Nanobody design against ribosomal protein uS8

The site posed the problem of gripping a largely polar surface. Serine, threonine and glycine offered hydrogen-bonding groups but little greasy area, while a tyrosine and some aliphatic side chains lay among charged residues. The target was small ribosomal subunit protein uS8 from Candidatus Berkelbacteria, possibly a single domain of it. All structures and binding effects here were computed, and however reasonable they seem, none was measured.

Target sequence: MNDPIADMFIQIQNAQNAQKKTLDVEFSKVKMAILNILKESQKINNFREIVDKRRPAVKKIEIELSQKGSLIKRISRPGRRVYVSGSRIPRPKSPRGLLILSTSEGMMTGEEARKKGLGGEIIGEVI

Starting nanobody: EVQLQASGGGLVQAGGSLRLSCAASRSISSLDLLGWYRQAPGKQRELVASIFRSGATNYPDSVKGRFAISRDNAENTVYLQMNSLKPEDTAVYYCNTRDDDLNHFWGQGTQVTVSS

In silico complex, binder last:
Amino acid sequence: MNDPIADMFIQIQNAQNAQKKTLDVEFSKVKMAILNILKESQKINNFREIVDKRRPAVKKIEIELSQKGSLIKRISRPGRRVYVSGSRIPRPKSPRGLLILSTSEGMMTGEEARKKGLGGEIIGEVI
Amino acid sequence: EVQLQASGGGLVQAGGSLRLSCAASRSISSLDLLGWYRQAPGKQRELVASIFRSGATNYPDSVKGRFAISRDNAENTVYLQMNSLKPEDTAVYYCNTRDDDLNHFWGQGTQVTVSS
Repeated sequence: MNDPIADMFIQIQNAQNAQKKTLDVEFSKVKMAILNILKESQKINNFREIVDKRRPAVKKIEIELSQKGSLIKRISRPGRRVYVSGSRIPRPKSPRGLLILSTSEGMMTGEEARKKGLGGEIIGEVI
Repeated sequence: EVQLQASGGGLVQAGGSLRLSCAASRSISSLDLLGWYRQAPGKQRELVASIFRSGATNYPDSVKGRFAISRDNAENTVYLQMNSLKPEDTAVYYCNTRDDDLNHFWGQGTQVTVSS
């Protein structure tokens, strides 16, 4: 089963390991929402929507990578989805980590979802 | 690309019940989140009920215990059972769905009027 979110996490890991400053990925609304959380949590420096010069109708996202590498794990997968209630949101495994949840009120961190009492799908974890 | 058709609205006396239906043009088993929203004149649209693919539901305090969302995957239909209706429940009710790509699809509204 295709998993573009997991693919982006791998691309970020590989680019960080290669000490690249930027990385381009295919555009999606889900990726934009995840990247916004990563930027707000200082796990990446920035991101922006761009067009592919060779194929201007194709939208991409340019990700500006942080010098601090982070491990990003995929939790819920298209063939095996993981949901939690607002009262049962796990804590991150590391002190600087975070969970990324897709809730009825949008994509947010596990901490934000816990404060709002919102459950949802656990997209991934930053360690 | 998902067409939604809401029905079941009408006039009802306070304390009464009403059941709204929302038929989808394709399988709702492929949709992540299904919901009902309402909008009274001069107010912002607000969530009334939502249900995830998993069956997990969410309700605001204003309707909790009185309203129940459910889904019938075989009929591609989402329902909102509204009990103990109050005049402040008067609004246009909209069904909504969100797919796995965060695309939102809205149905036409159905008017619910609760008389005192």

Residues are numbered sequentially along each chain, without an antibody scheme. Every mutation was made in the nanobody, on the best design so far, called the incumbent.

1. S50G with D101T was predicted to impair binding severely. In the starting design, Ser50 of CDR2 had grazed target Ser104, and Asp101 of CDR3 had brushed target Lys29 and Val30. The mutant could not be placed reliably, and such faint contacts did not explain why.

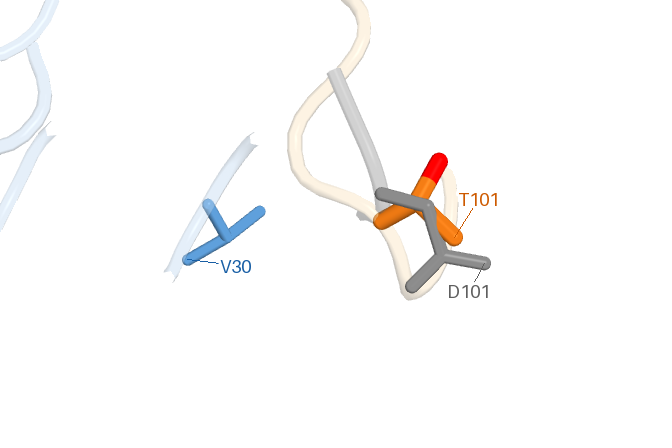
D101T beside target Val30, with the old side chain gray, the new one orange and the target blue. Each close-up shows one of several predicted models, with close polar atoms joined by dashes; a bond that most other predictions lack is treated as absent in the text.

2. F52W with A56F, both in CDR2, was predicted to boost binding greatly and became the incumbent. Trp52 kept phenylalanine's contacts with target Tyr83, Thr103 and Gly120 and reached Ser102 and Glu121. Phe56 lay against target Tyr83 and Val84, where alanine had made no steady contact. The broader rings probably buried more of these strands. Framework Tyr37 and Leu47 also engaged target Ser104, while binder Asp100 lost its salt bridge to Arg81 and Leu102 left Lys29.

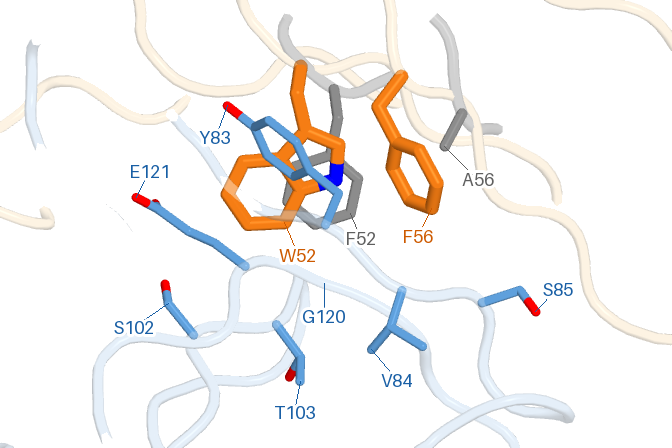
F52W and A56F with target Tyr83, Val84, Ser102, Thr103, Gly120 and Glu121.

3. L33Y with S54K gave a far poorer predicted binder. In CDR1, Tyr33 met target Ser104 as leucine had. In CDR2, Lys54 still touched target Tyr83 but lacked serine's hydrogen bond to it, and Trp52 lost target Glu121. Salt bridges from binder Asp32 and Asp100 to target Arg81 evidently did not compensate.

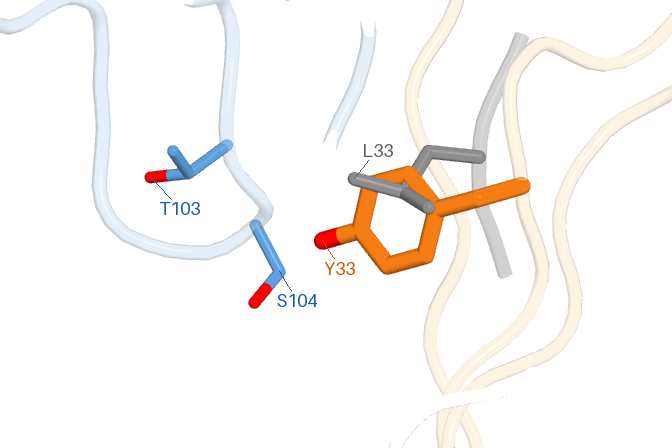
L33Y beside target Thr103 and Ser104.

4. S54N with D101S was expected to hurt binding. Asn54, though polar, also failed to hydrogen-bond to target Tyr83, suggesting that the bond depended on serine's short reach. Ser101 remained marginal. The Asp100 bridge to target Arg81 returned, but both framework contacts with Ser104 went, as did Trp52's with Glu121.

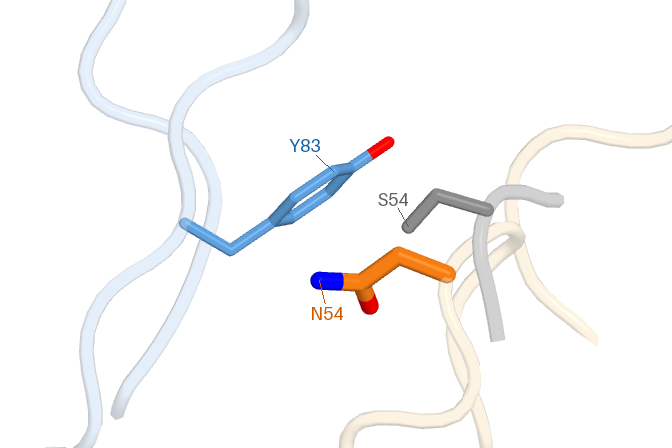
S54N beside target Tyr83.

5. L33Y with S54N was predicted to diminish binding sharply. No dependable complex emerged to show what replaced the Leu33 contact with target Ser104 or the Ser54 bond to Tyr83. Both mutations had already appeared in poorer mutants, so either could have contributed.

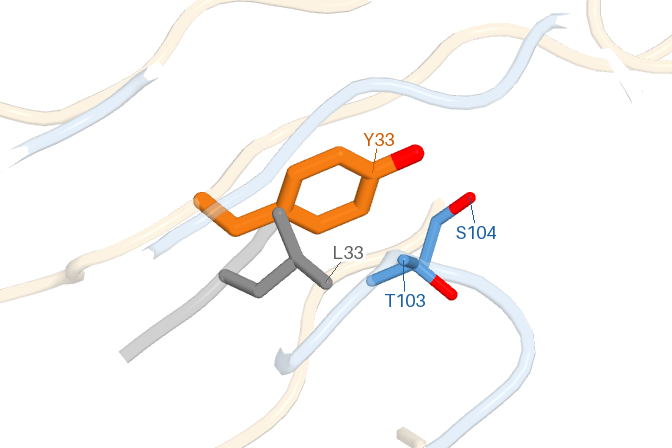
L33Y with target Thr103 and Ser104.

6. L33T with W52Y was expected to hurt badly. Threonine offered target Ser104 less hydrocarbon than leucine, and tyrosine offered a smaller ring to the patch from Tyr83 to Glu121. Reduced burial was a plausible cause, but the mutant's position on the target was too uncertain to confirm it.

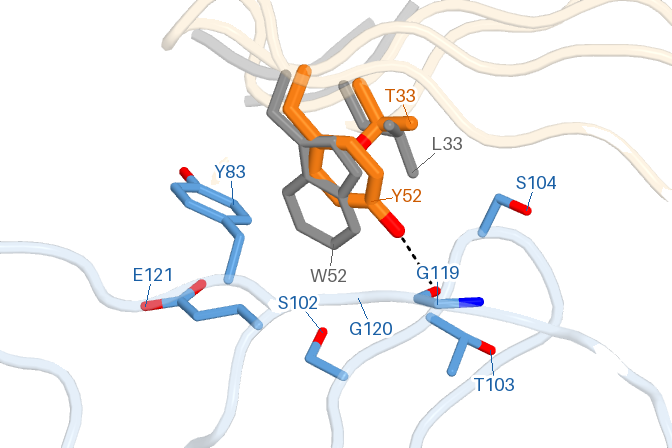
W52Y and L33T with target Tyr83, Ser102, Thr103, Ser104 and Gly120.

7. L33F with H104D made a much poorer predicted binder. Phe33 retained the contact with target Ser104, but Trp52 again lost Glu121, as it had alongside Tyr33. A ring at 33 may have nudged the interface out of register. However, Asp104 in CDR3 also gave up histidine's light touch on the same target serine and added a negative charge.

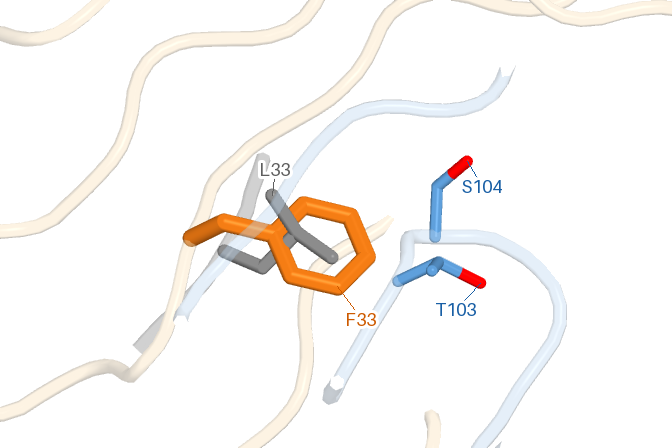
L33F beside target Thr103 and Ser104.

8. D101G with L102P was predicted to impair binding heavily. Binder Asp101 had only skimmed target Lys29, whereas Leu102 had rested on Val30 in the same helix. Adjacent glycine and proline could have reshaped CDR3 while removing that hydrophobic contact, though the model gave no trustworthy arrangement to inspect.

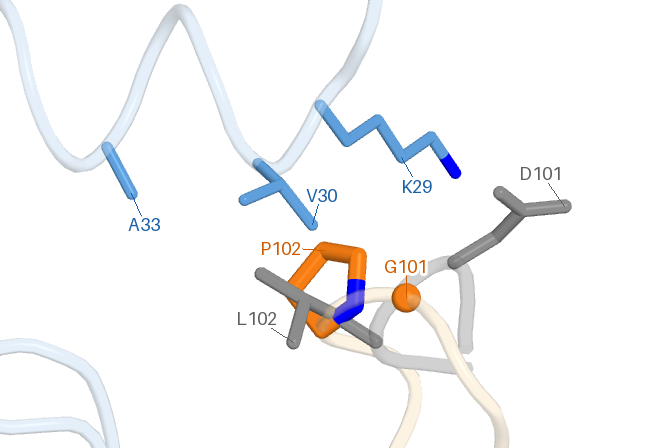
L102P and D101G near target Lys29, Val30 and Ala33.

9. For F56L with R98Y, the prediction was greatly diminished binding. Phe56 had covered target Tyr83 and Val84, and Arg98 in CDR3 had hydrogen-bonded to target Ser102 and the Thr103 backbone. Tyrosine probably could not mimic arginine's flexible reach and multiple donors. The complex was not reliably modelled, and the two effects could not be separated.

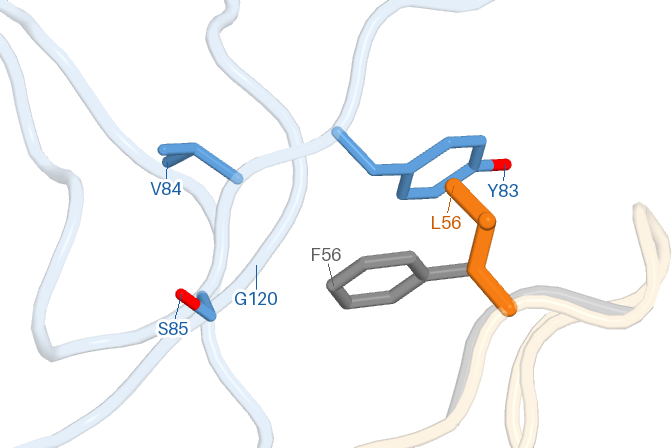
F56L with target Tyr83, Val84, Ser85 and Gly120, the mutant laid onto the earlier design's pose.

10. W52H with D100W was expected to hurt considerably. Histidine put a smaller, more polar ring at the center of the interface, while tryptophan added bulk where Asp100 had only brushed target Val30. No convincing placement resulted, although the likely loss of Trp52's coverage fitted the tyrosine mutant.

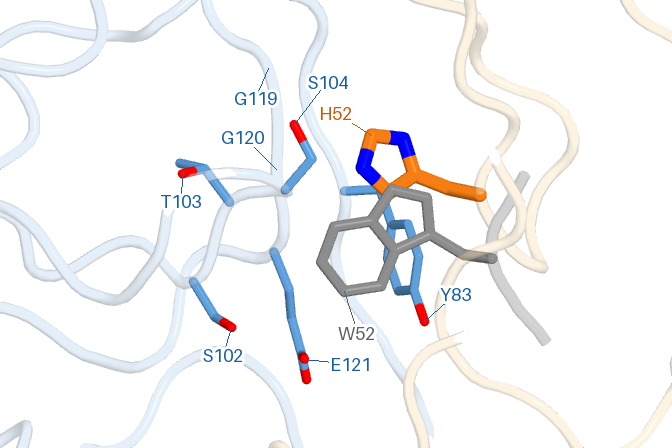
W52H with target Tyr83, Ser102, Thr103, Gly120 and Glu121.

11. S29A with N58D was predicted to improve binding, and both were carried forward. In CDR2, Asn58 had hovered near target Gly86, Leu118 and Gly119, whereas Asp58 hydrogen-bonded to the Gly119 backbone. A carboxylate is a good acceptor for a backbone NH, making this the likelier cause, since CDR1 position 29 made no steady contact before or after. Trp52 lost target Glu121 here too, so that loss did not always accompany a poorer prediction.

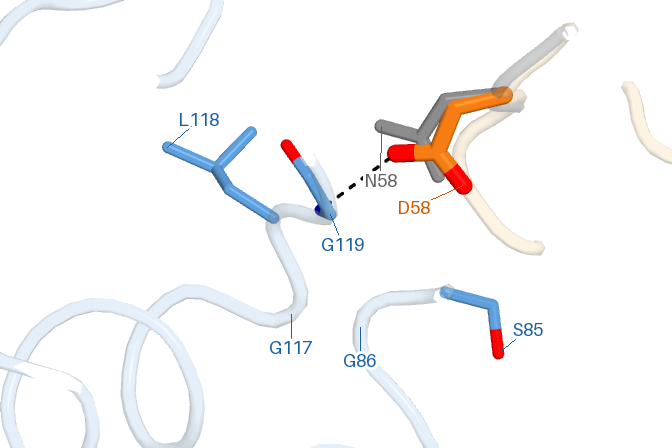
N58D with target Gly86, Leu118 and Gly119.

12. L31M with L33I, both in CDR1, gave a better predicted binder and the next incumbent. Position 31 stayed off the target, and Ile33 sat against target Ser104 as leucine had. Trp52 gained contact with target Ser102 and Glu121, and Asp58 settled against Gly119. The benefit may therefore have been indirect, through better seating of CDR2.

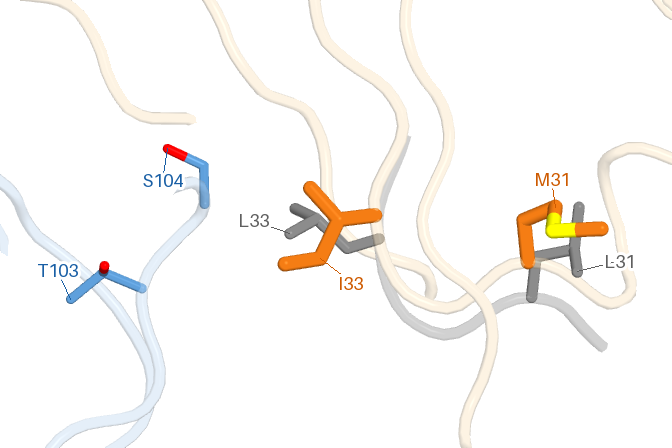
L33I and L31M with target Thr103 and Ser104.

13. F56K with R98Q was predicted to diminish binding drastically. Lysine replaced the ring on target Tyr83 and Val84 with a flexible cation, and glutamine was probably too short to reproduce arginine's bonds to Ser102 and Thr103. As when these positions were last changed together, the binding mode was unresolved.

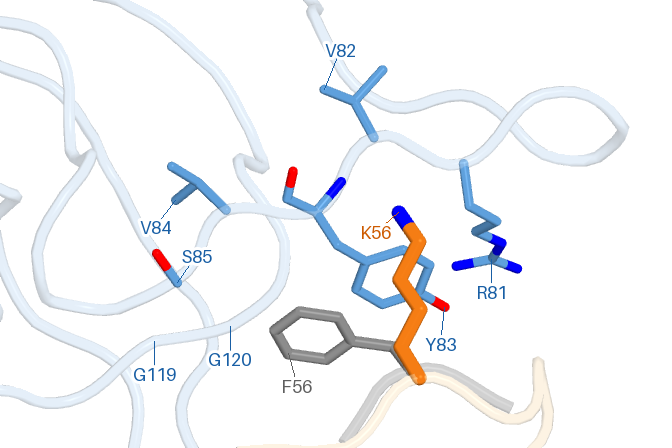
F56K with target Arg81, Tyr83 and Val84, the mutant laid onto the earlier design's pose.

14. S54R with F56L was a far poorer predicted binder, despite retaining Arg98. Arg54 lost the hydrogen bond to target Tyr83, while Leu56 left that ring for Val84 and Ser85, so both apparently loosened the hold on the tyrosine. Binder Arg53 approached the like charge of target Arg81, the Asp100 bridge reappeared, and contacts with target Ser104, Gly119 and Glu121 were lost.

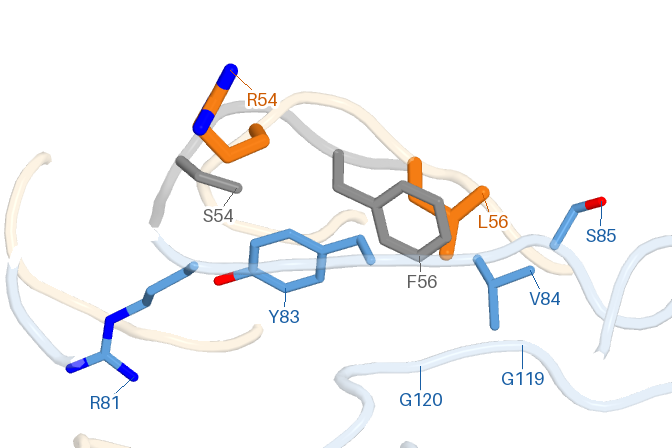
F56L and S54R with target Arg81, Tyr83, Val84 and Ser85.

15. D58I with D100H was expected to hurt substantially. Ile58 still touched target Gly119, but its hydrocarbon side chain could not hydrogen-bond to the backbone, a likely cost. His100, like aspartate, merely grazed target Val30. Binder Leu47 also lost target Ser104, and Trp52 lost Ser102.

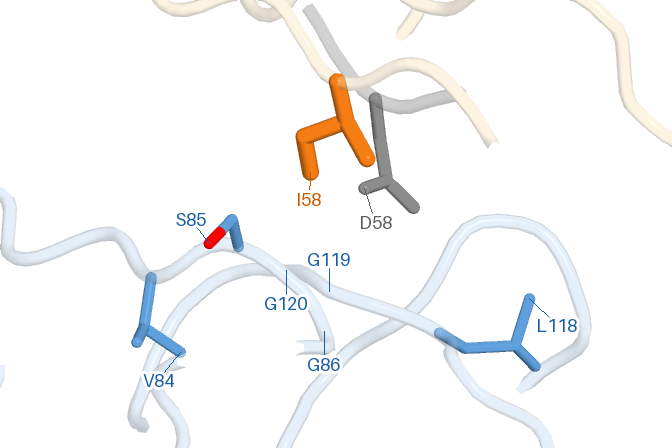
D58I with target Gly86, Leu118 and Gly119.

16. W52F with L102F was predicted to impair binding markedly. Phe52 kept target Tyr83 and Gly120 but gave up Ser102, Thr103 and Glu121. Phe102 spread from target Val30 onto Ala33, Gly106 and Met107. Extra contact at the edge apparently could not repay the loss at the center.

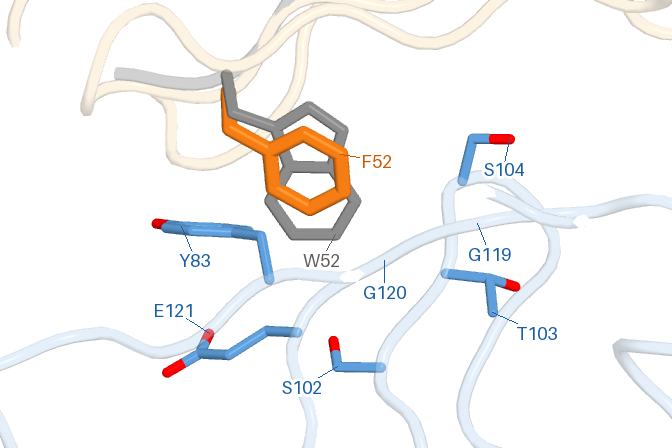
W52F with target Tyr83, Ser102, Thr103, Gly120 and Glu121.

The best design was mutant 12, carrying S29A, L31M, L33I, F52W, A56F and N58D. It was a far better predicted binder than the start, with a confidently modelled interface.

Final nanobody: EVQLQASGGGLVQAGGSLRLSCAASRSIASMDILGWYRQAPGKQRELVASIWRSGFTDYPDSVKGRFAISRDNAENTVYLQMNSLKPEDTAVYYCNTRDDDLNHFWGQGTQVTVSS

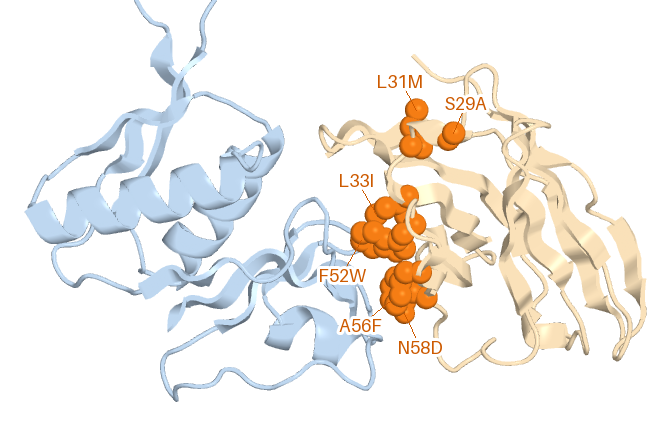
The final complex, with the target pale blue, the nanobody pale orange and the side chains that differ from the start as orange spheres.

Because mutations came in pairs, preferences at single positions remained inferences. The predictions favored an aromatic core in CDR2, with tryptophan at 52 spanning target Tyr83, Ser102, Thr103, Gly120 and Glu121, and phenylalanine at 56 on Tyr83 and Val84. Around it they favored well-placed hydrogen bonds from binder Ser54 to Tyr83, Asp58 to the Gly119 backbone, and Arg98 to Ser102 and the Thr103 backbone. Target Ser104 suited a medium aliphatic side chain at 33, supported by framework Tyr37 and Leu47. Binder Leu102 and Asn103 held the target helix at Val30 and Lys29.

The predictions argued against smaller rings at 52, longer side chains at 54, aromatics or threonine at 33, a hydrophobe at 58, and replacing Phe56 or Arg98. Salt bridges to target Arg81 reappeared only in poorer predicted binders and did not seem worth trading for close fit around Tyr83 and Ser104.